Reading the interface of a minibinder for an AbiTii domain-containing protein

The target is an AbiTii domain-containing protein: MSVSATQLEERTQDSSELLEGIMPSAITFAMMLRHKNMSAWLRTEFDGYQNADAAPPYRRGLPGHIVAKSPQYGWIPAPVKPQQTTDFGRLDLTEGVKDLEQFCVSSKKGNGKRMQLSKEITAVLQKQINLSAELAINVSREEYCKILKIVRGTLYLWAQALIAQGLTGEHNHYTAEQRALVAELDDPHKFWRKATAEADSLPMPEIKTAGFLDRMFGRAS

The starting design is a helical minibinder of 64 residues: MTLKEKWLEFFDNFFKSEEIRKIYKERQDNVDVRALVKEIWGASLTDEEKMKELIREFVEEFKQ

Here is the predicted structure of the unmutated complex.
Amino acid sequence: MSVSATQLEERTQDSSELLEGIMPSAITFAMMLRHKNMSAWLRTEFDGYQNADAAPPYRRGLPGHIVAKSPQYGWIPAPVKPQQTTDFGRLDLTEGVKDLEQFCVSSKKGNGKRMQLSKEITAVLQKQINLSAELAINVSREEYCKILKIVRGTLYLWAQALIAQGLTGEHNHYTAEQRALVAELDDPHKFWRKATAEADSLPMPEIKTAGFLDRMFGRAS
Amino acid sequence: MTLKEKWLEFFDNFFKSEEIRKIYKERQDNVDVRALVKEIWGASLTDEEKMKELIREFVEEFKQ
């Protein structure tokens, strides 16, 4: 499938299109434009970050619920104060978009994913609350979906900027003149900052749970 | 009573209801369920009437 700025703009707005399908095409398109920074950001977003320090701000400090394991009742809210939730109940998500999207597609509204606290944080918090129970953080599907909307919105804004600079055609090869026209747009940082700030106003579709038309037609993409 | 003792007592009482245990077993990783249970626990420390109201809301919201 050939890729153009117009097609990318359309695909990012299409509720039947998953980032798993869009992003490989966007990487190829970035390479054709010699957008080295954009392609690197896309590859890292798709595959995942090696550590939290490498992740953009929209993946860091995400709110979660601190939970404790009860032998009798399973995971229940830990007896923490609001300040402890602020101090310890935040997570950085380094998983690649493919994994984040799979969780969103395979889970129902309101579901969360439970993630272990580090041994160091666990020990500190256990001592503060005087409870030796196993501790974890539950991060909502909504937080995962928000990251996906930001990534999707970043691609949408990048495509729009390419079109606004006059990039045309559905070529497999762009000329040196065409690449020069959009060279300043090799700036993923600019676009994901804007996508983060404008997340509520961008026309990015809601991510639907698996088992609907998307799954029946997603394999055709 | 210590915070741990209040916490244990609250959940022992909360889960006496078989209906609440069933809801929680099926939906314990659901963020809305978790958030409301946390809110109920918080209310149990300061405002018994609010706690009772939130328990009614919890059952009504998630019994189906």
């Amino acid at each position: 499938m050939s890729v153009s700025a117009t097609q990318l703009e359309e695909r990012t707005q299409d509720s039947s299109e998953l980032l798993e399908g869009i992003m490989p095409s966007a990487i190829t398109f970035a390479m054709m434009l010699r957008h080295k920074n954009m392609s690197a950001w896309l590859r890292t977003e798709f595959d995942g970050y090696q550590n939290a320090d490498a992740a953009p701000p929209y993946r860091r400090g995400l709110p979660g619920h601190i939970v404790a394991k009860s032998p009798q009742y399973g995971w229940i809210p830990a007896p923490v104060k609001p300040q402890q939730t602020t101090d310890f109940g935040r997570l950085d998500l380094t998983e690649g978009v493919k994994d984040l999207e799979q969780f969103c597609v395979s889970s129902k509204k309101g579901n969360g994913k439970r993630m272990q606290l580090s041994k160091e944080i666990t020990a500190v918090l256990q001592k503060q609350i005087n409870l030796s129970a196993e501790l974890a953080i539950n991060v909502s599907r909504e937080e995962y979906c928000k990251i996906l909307k930001i990534v999707r919105g970043t691609l949408y804004l990048w495509a729009q900027a390419l079109i606004a600079q006059g990039l045309t055609g559905e070529h497999n090869h762009y000329t040196a003149e065409q690449r020069a026209l959009v060279a300043e747009l090799d700036d993923p940082h600019k676009f994901w900052r804007k996508a983060t700030a404008e997340a509520d106003s961008l026309p990015m579709p809601e991510i639907k749970t698996a088992g609907f038309l998307d799954r029946m037609f997603g394999r055709a993409s | 009573m210590t915070l741990k003792e209040k916490w244990l007592e609250f959940f022992d009482n909360f889960f006496k209801s078989e209906e609440i245990r069933k809801i929680y077993k099926e939906r314990q990783d659901n963020v809305d369920v978790r958030a409301l249970v946390k809110e109920i626990w918080g209310a149990s420390l300061t405002d018994e009437e609010k706690m009772k109201e939130l328990i009614r809301e919890f059952v009504e919201e998630f019994k189906q």

The site on the target combines strands and loops. One stretch presents the aromatic and nonpolar side chains of Y73, W75, I76, P77 and P79, with L131 nearby. A neighboring patch of the target includes H65, V67, G110, G112, R114, N138 and S140.

All structures and outcomes here come from computational assessment of the interface, not from experiment. Each trial makes a mutation in the template, meaning the best binder so far, and is judged against it.

1. Would D12→R be expected to strengthen the binder's grip on the target? Result: No, the predicted grip is far weaker. In helix 1, the binder's D12 hydrogen bonds to target Y73. Arginine replaces a short, negative hydrogen bond acceptor with a long, positive donor, which probably suits that tyrosine poorly. The variant cannot be placed reliably on the target.

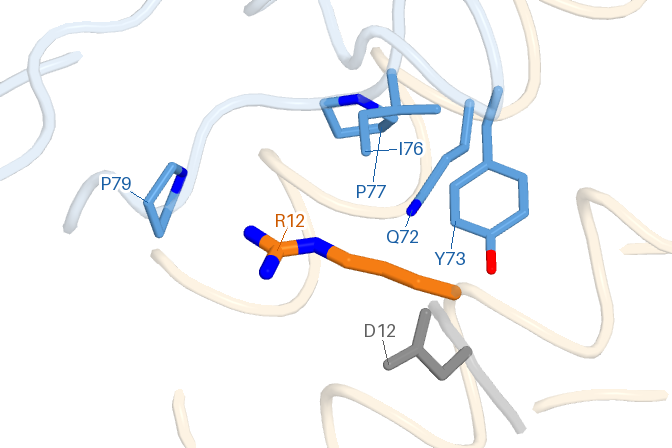
D12→R laid onto the template's pose, with the old side chain gray, the new one orange and target Q72, Y73, I76, P77 and P79 blue. Dashes in these pictures mark polar contacts in a single prediction; the text follows the consensus of the predictions, so the two can differ.

2. Is the F15→V variant worth pursuing for binding? Result: No, it is predicted to bind much worse. The binder's F15, a turn further along helix 1, rests its ring against target Y73 and I76. Valine is probably too short to reach them, although no trustworthy pose emerges to confirm this.

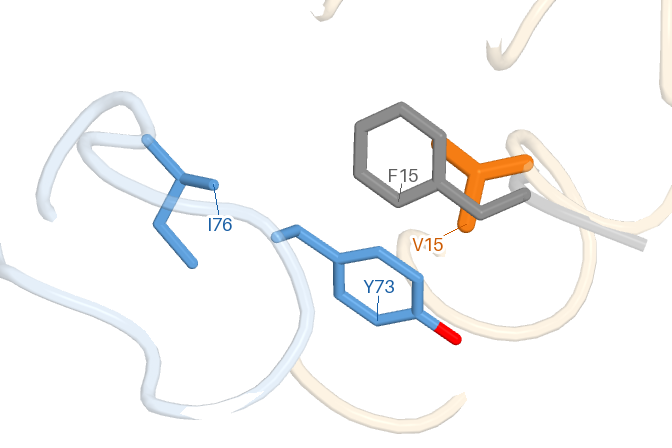
F15→V beside target Y73 and I76.

3. Good or bad for binding: D12→V? Result: Bad, according to the prediction. Valine has no polar group to take over the hydrogen bond from binder D12 to target Y73, and the variant's placement is uncertain. Since both a neutral and a positive replacement fall behind, the aspartate itself seems to contribute.

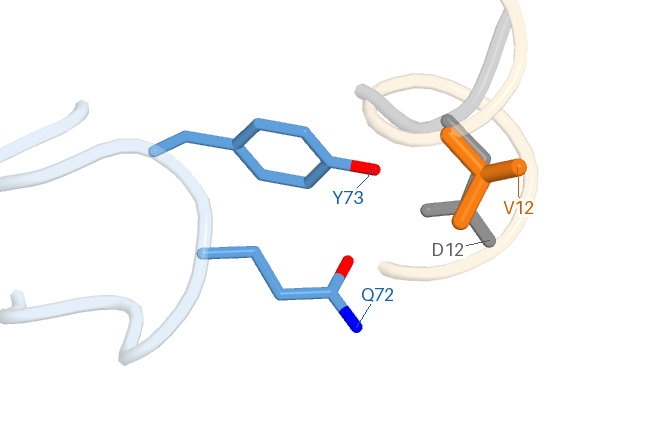
D12→V next to target Q72 and Y73.

4. If Q28→G were made, would binding to the target suffer? Result: Yes, predicted binding suffers badly. The binder's Q28, in the loop between helices 2 and 3, hydrogen bonds to the backbone of target W75. Glycine removes that side chain and may also loosen the loop. Without a dependable model of the complex, the two effects cannot be separated.

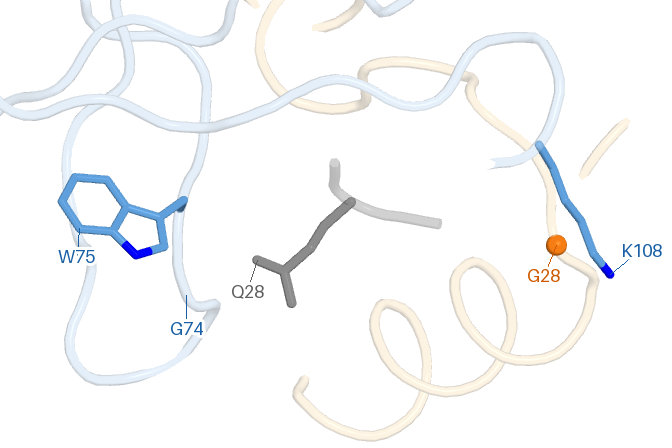
Q28→G overlaid on the template's pose, near target G74, W75 and K108.

5. Does W7→M damage the interface? Result: Yes, computed binding drops sharply. From helix 1, the binder's W7 lies against target A68, I76, P79 and L131 and hydrogen bonds to the backbone of P77. Methionine is hydrophobic too, but it has neither a ring nor a side-chain donor, which may be why no convincing pose appears.

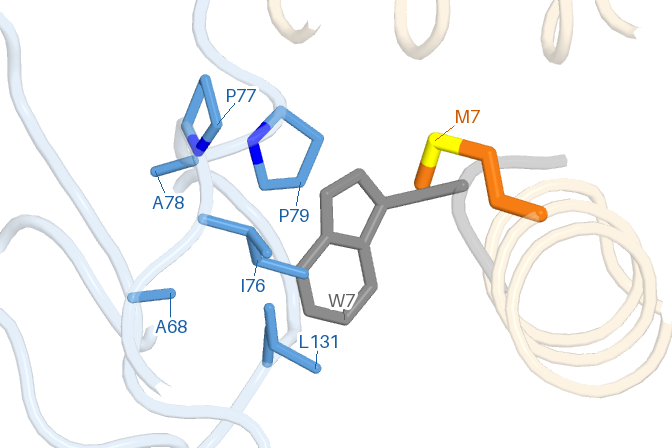
W7→M among target A68, I76, P77, P79 and L131.

6. Would L8→Y be expected to tighten the binder's hold? Result: Yes, it strengthens predicted binding. The binder's L8, in helix 1, has no consistent contact with the target, whereas the longer tyrosine just grazes target L131. The extra reach may help, though so light a touch is only a partial explanation. L8→Y joins the template.

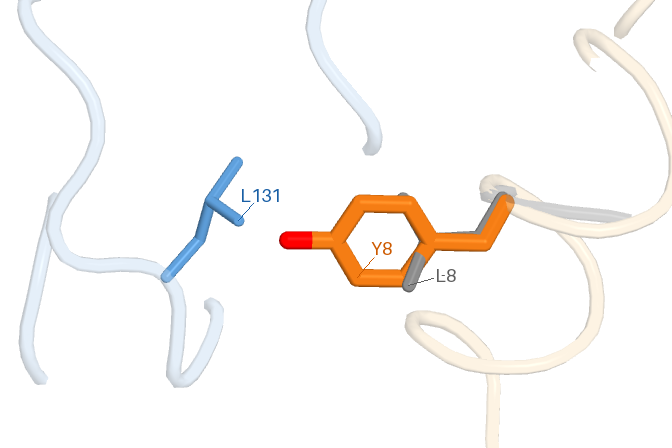
L8→Y beside target L131.

7. Is the R34→L variant worth pursuing? Result: Yes, it is predicted to bind better. In helix 3, the binder's R34 touches target N138 but holds its positive charge close to target R114. Leucine keeps the N138 contact and settles against target V67 and P77, plausibly trading repulsion for nonpolar packing. Binder Y8 now rests fully on target L131 and binder V31 meets target H65, while binder K4 loses a hydrogen bond to the backbone of target N130. R34→L is carried forward.

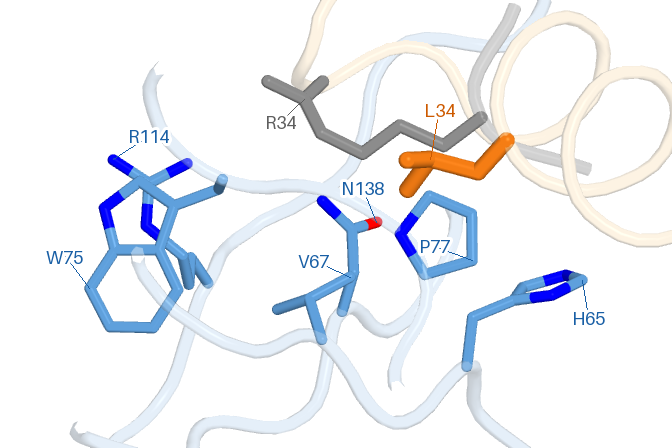
R34→L with target H65, V67, P77, R114 and N138.

8. Good or bad for binding: D29→P? Result: Very bad, as modelled. The binder's loop residue D29 forms a salt bridge with target R114, and its backbone hydrogen bonds to target N138 and the backbone of G112. Proline, lacking both the charge and a backbone NH, only brushes target P82. The binder shifts, and its Y8, Q28 and V31 lose their respective contacts with target L131, W75 and G110.

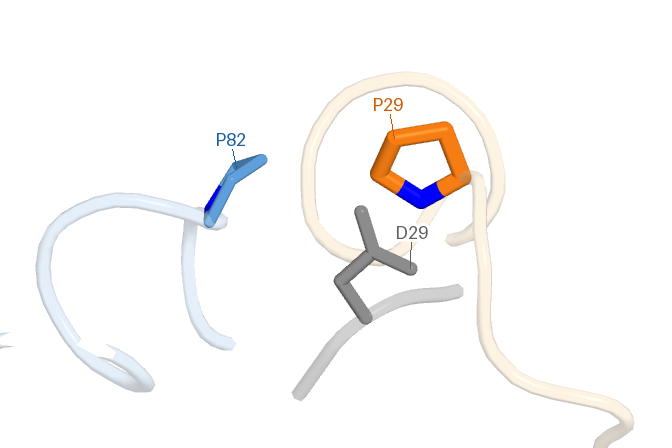
D29→P near target P82, with the old binder laid onto the new pose.

9. If Y24→V were made, would binding suffer? Result: Yes, binding is predicted to suffer. From helix 2, the binder's Y24 leans on target W75 and I76 and hydrogen bonds to the W75 backbone. The small valine makes no lasting contact. Binder L34 also parts from target V67 and P77, and new contacts from binder K4 and Q28 apparently fail to compensate.

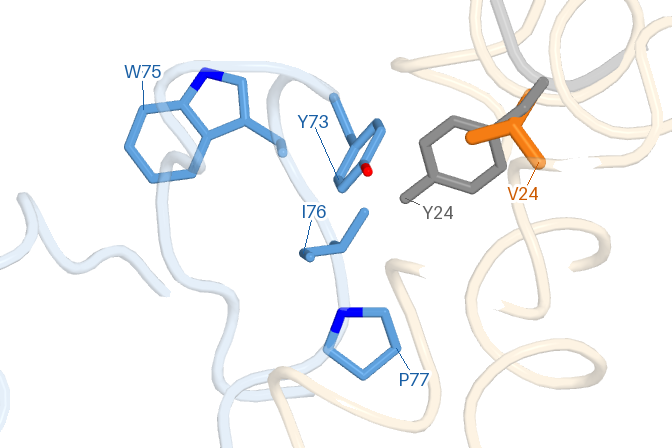
Y24→V facing target Y73, W75, I76 and P77.

10. Does Y8→I harm the interface? Result: Yes, modelled binding suffers greatly. The binder's Y8 sits against target L131, and isoleucine loses that contact. The pose moves, taking binder V31 away from target H65 and G110. Neither leucine nor isoleucine engages the target steadily here, suggesting that hydrophobicity without the ring's reach is insufficient.

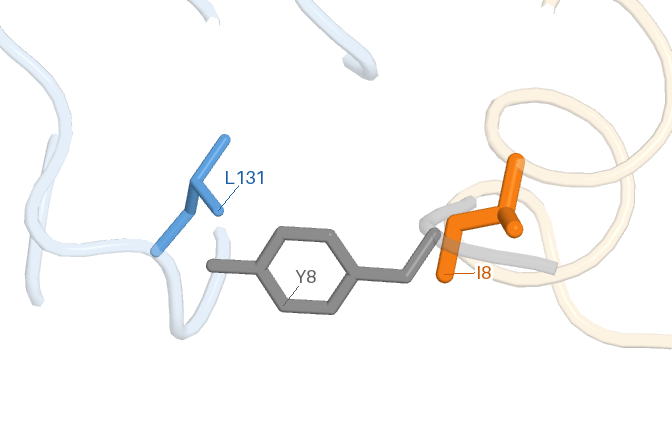
Y8→I beside target L131.

11. Would D29→E be expected to strengthen the grip? Result: No, the computed grip is much weaker. Glutamate keeps the charge that pairs binder D29 with target R114, yet the variant finds no reliable pose. One extra methylene may make it hard to form the salt bridge while the backbone stays bonded to target G112 and N138.

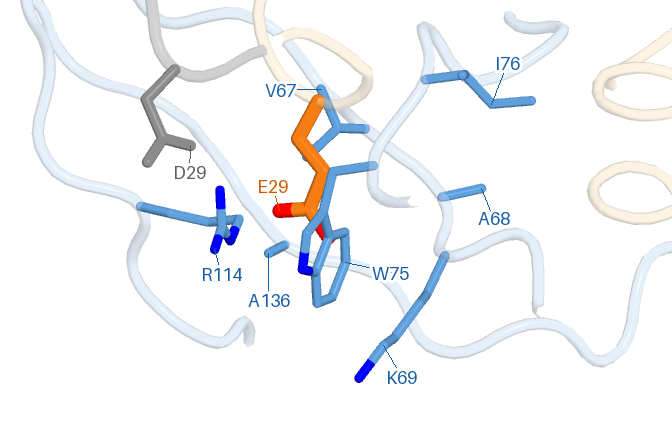
D29→E overlaid on the template's pose, with target residues including V67, K69, W75 and R114.

12. Is the W7→Y variant worth pursuing for binding? Result: Yes, its predicted binding is better. Tyrosine keeps the packing against target I76, P79 and L131 and the hydrogen bond to the P77 backbone, but gives up A68. Binder D29 adds a hydrogen bond to target N138, while binder L3 leaves target P79. These mixed changes do not clearly explain the gain. W7→Y enters the template.

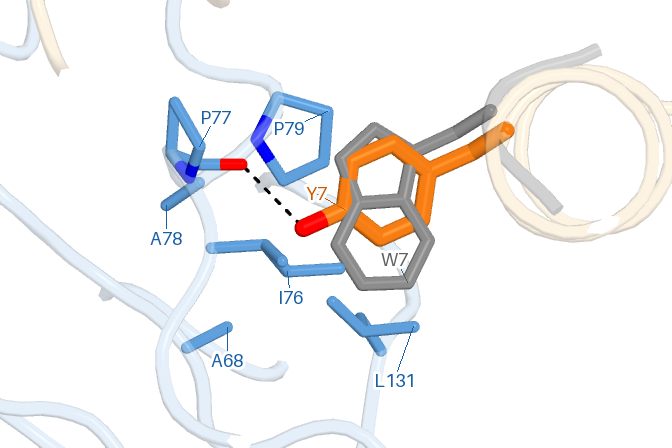
W7→Y among target A68, I76, P77, P79 and L131.

13. Good or bad for binding: V31→P? Result: Bad, by the computation. At the start of helix 3, the binder's V31 contacts target H65, G110 and S140 and shares a backbone hydrogen bond with G110. Proline touches target N111, G112 and S140 but has no NH to donate, a likely cause of the decline. Nearby, binder D29 loses one hydrogen bond to target N138.

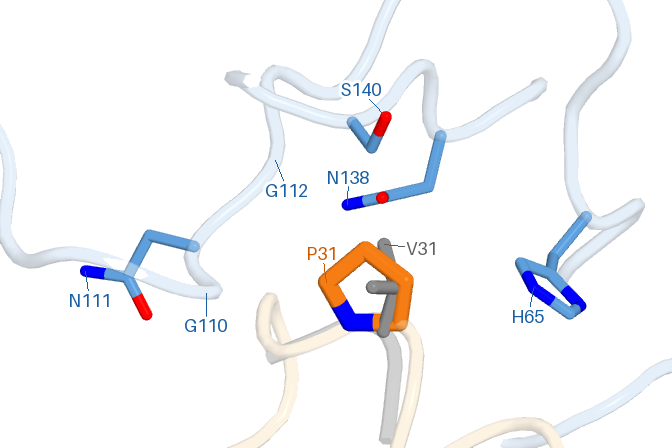
V31→P with target H65, G110, N111, G112 and S140.

14. If W41→L were made, would binding suffer? Result: No, predicted binding holds about steady. The binder's W41, in helix 3, lies against target P79, and leucine drops that contact. Binder N30 gains hydrogen bonds to target N111 and the K109 backbone, while binder D29 loses one to target N138. Either the tryptophan adds little or the changes cancel. The template keeps W41.

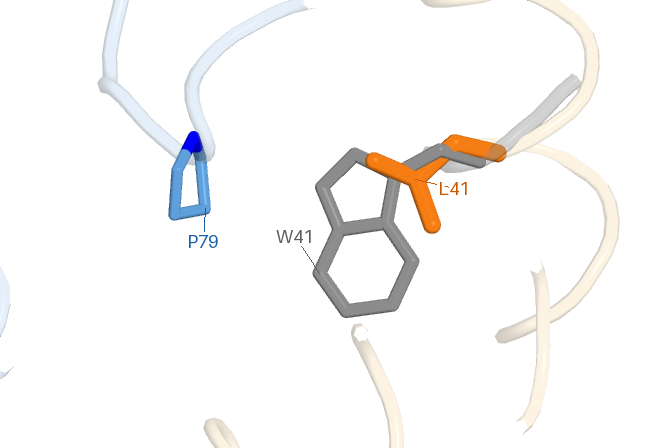
W41→L beside target P79.

15. Does Y7→M damage the interface? Result: Yes, binding is expected to suffer severely. The binder's Y7 supplies a ring for target I76, P79 and L131 and a hydroxyl for the P77 backbone. Methionine again leaves the pose unresolved. Tryptophan and tyrosine both combine a ring with a donor, so these trials cannot say which feature matters more.

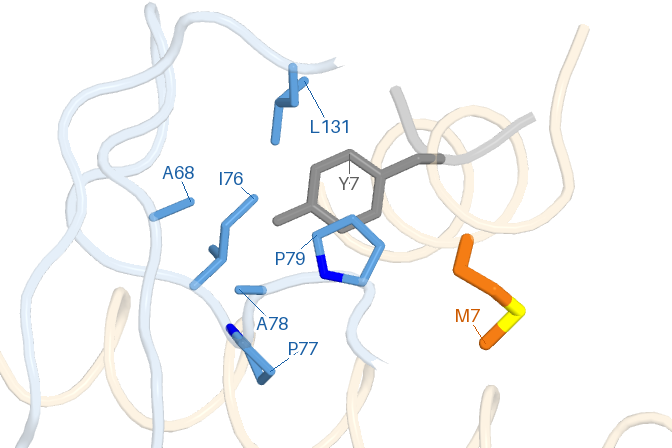
Y7→M laid onto the template's pose, among target I76, P77, P79 and L131.

16. Would F15→L be expected to firm up the binder's hold? Result: No, it greatly weakens the modelled hold. Leucine still touches target Y73 but misses I76. Binder Y7, K38 and W41 also lose their respective contacts with target L131, V80 and P79, hinting that the phenylalanine helps seat the wider interface.

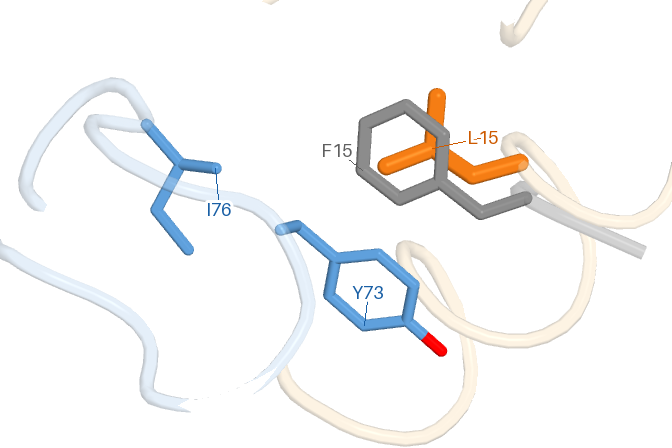
F15→L next to target Y73 and I76.

17. Is the F15→M variant worth pursuing? Result: No, it is predicted to bind worse. Methionine likewise keeps target Y73 and loses I76, and binder D29 and K38 each give up a hydrogen bond. The setback is smaller than with valine or leucine, perhaps because a longer, flexible side chain stands in better for the ring.

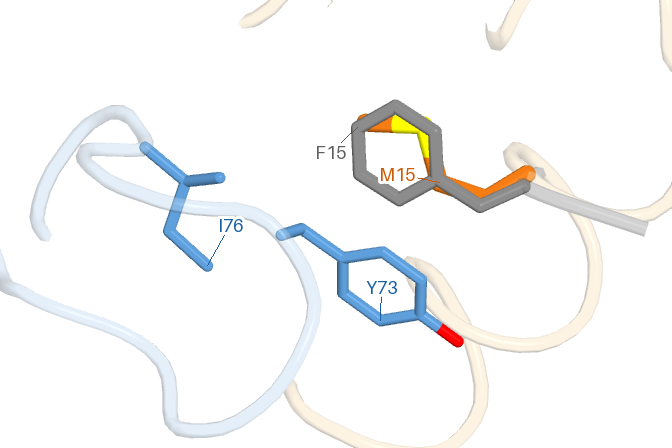
F15→M next to target Y73 and I76.

18. Good or bad for binding: Y24→R? Result: Bad, with a large predicted loss. Arginine can donate hydrogen bonds, but its flexible, charged side chain is probably a poor substitute for the ring that binder Y24 lays against target W75 and I76. The variant's position is too uncertain to assign new contacts.

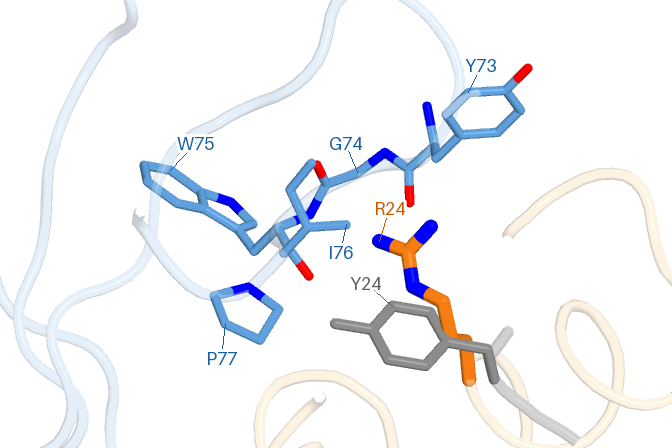
Y24→R overlaid on the template's pose, facing target Y73, G74, W75, I76 and P77.

The best design overall carries W7→Y + L8→Y + R34→L and ranks far above the start in predicted binding, with a confidently modelled interface. Its sequence is: MTLKEKYYEFFDNFFKSEEIRKIYKERQDNVDVLALVKEIWGASLTDEEKMKELIREFVEEFKQ

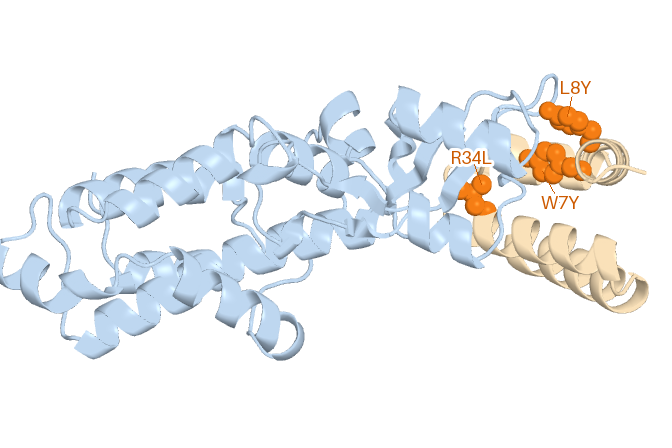
The final complex, with the target pale blue, the binder pale orange and the side chains that differ from the start as orange spheres.

What does this target want from a binder? Around target Y73 to P79 and L131, the predictions favor aromatic side chains at binder positions 7, 8, 15 and 24. Tyrosines at 7 and 24 both pack and hydrogen bond to the target's backbone. Binder Y8 reaches target P71 and L131 in the final model, and binder F15 spans target Y73 and I76. Alongside these rings, the predictions favor binder D12 and Q28 as hydrogen bond partners for target Y73 and the W75 backbone.

Near target R114, the preferred binder has aspartate at 29 for the salt bridge, leucine at 34 for uncharged packing, and valine at 31 with its backbone NH available to target G110. Binder F11, N30, V37 and K38 also contact the target but are untested, and position 41 accepts leucine with little predicted change.

The predictions argue against nonaromatic replacements at binder positions 7, 8, 15 and 24, arginine at 12 or 34, valine at 12, glycine at 28, and proline at 29 or 31. Even glutamate fares poorly at 29, where the length of the side chain appears to matter along with its charge.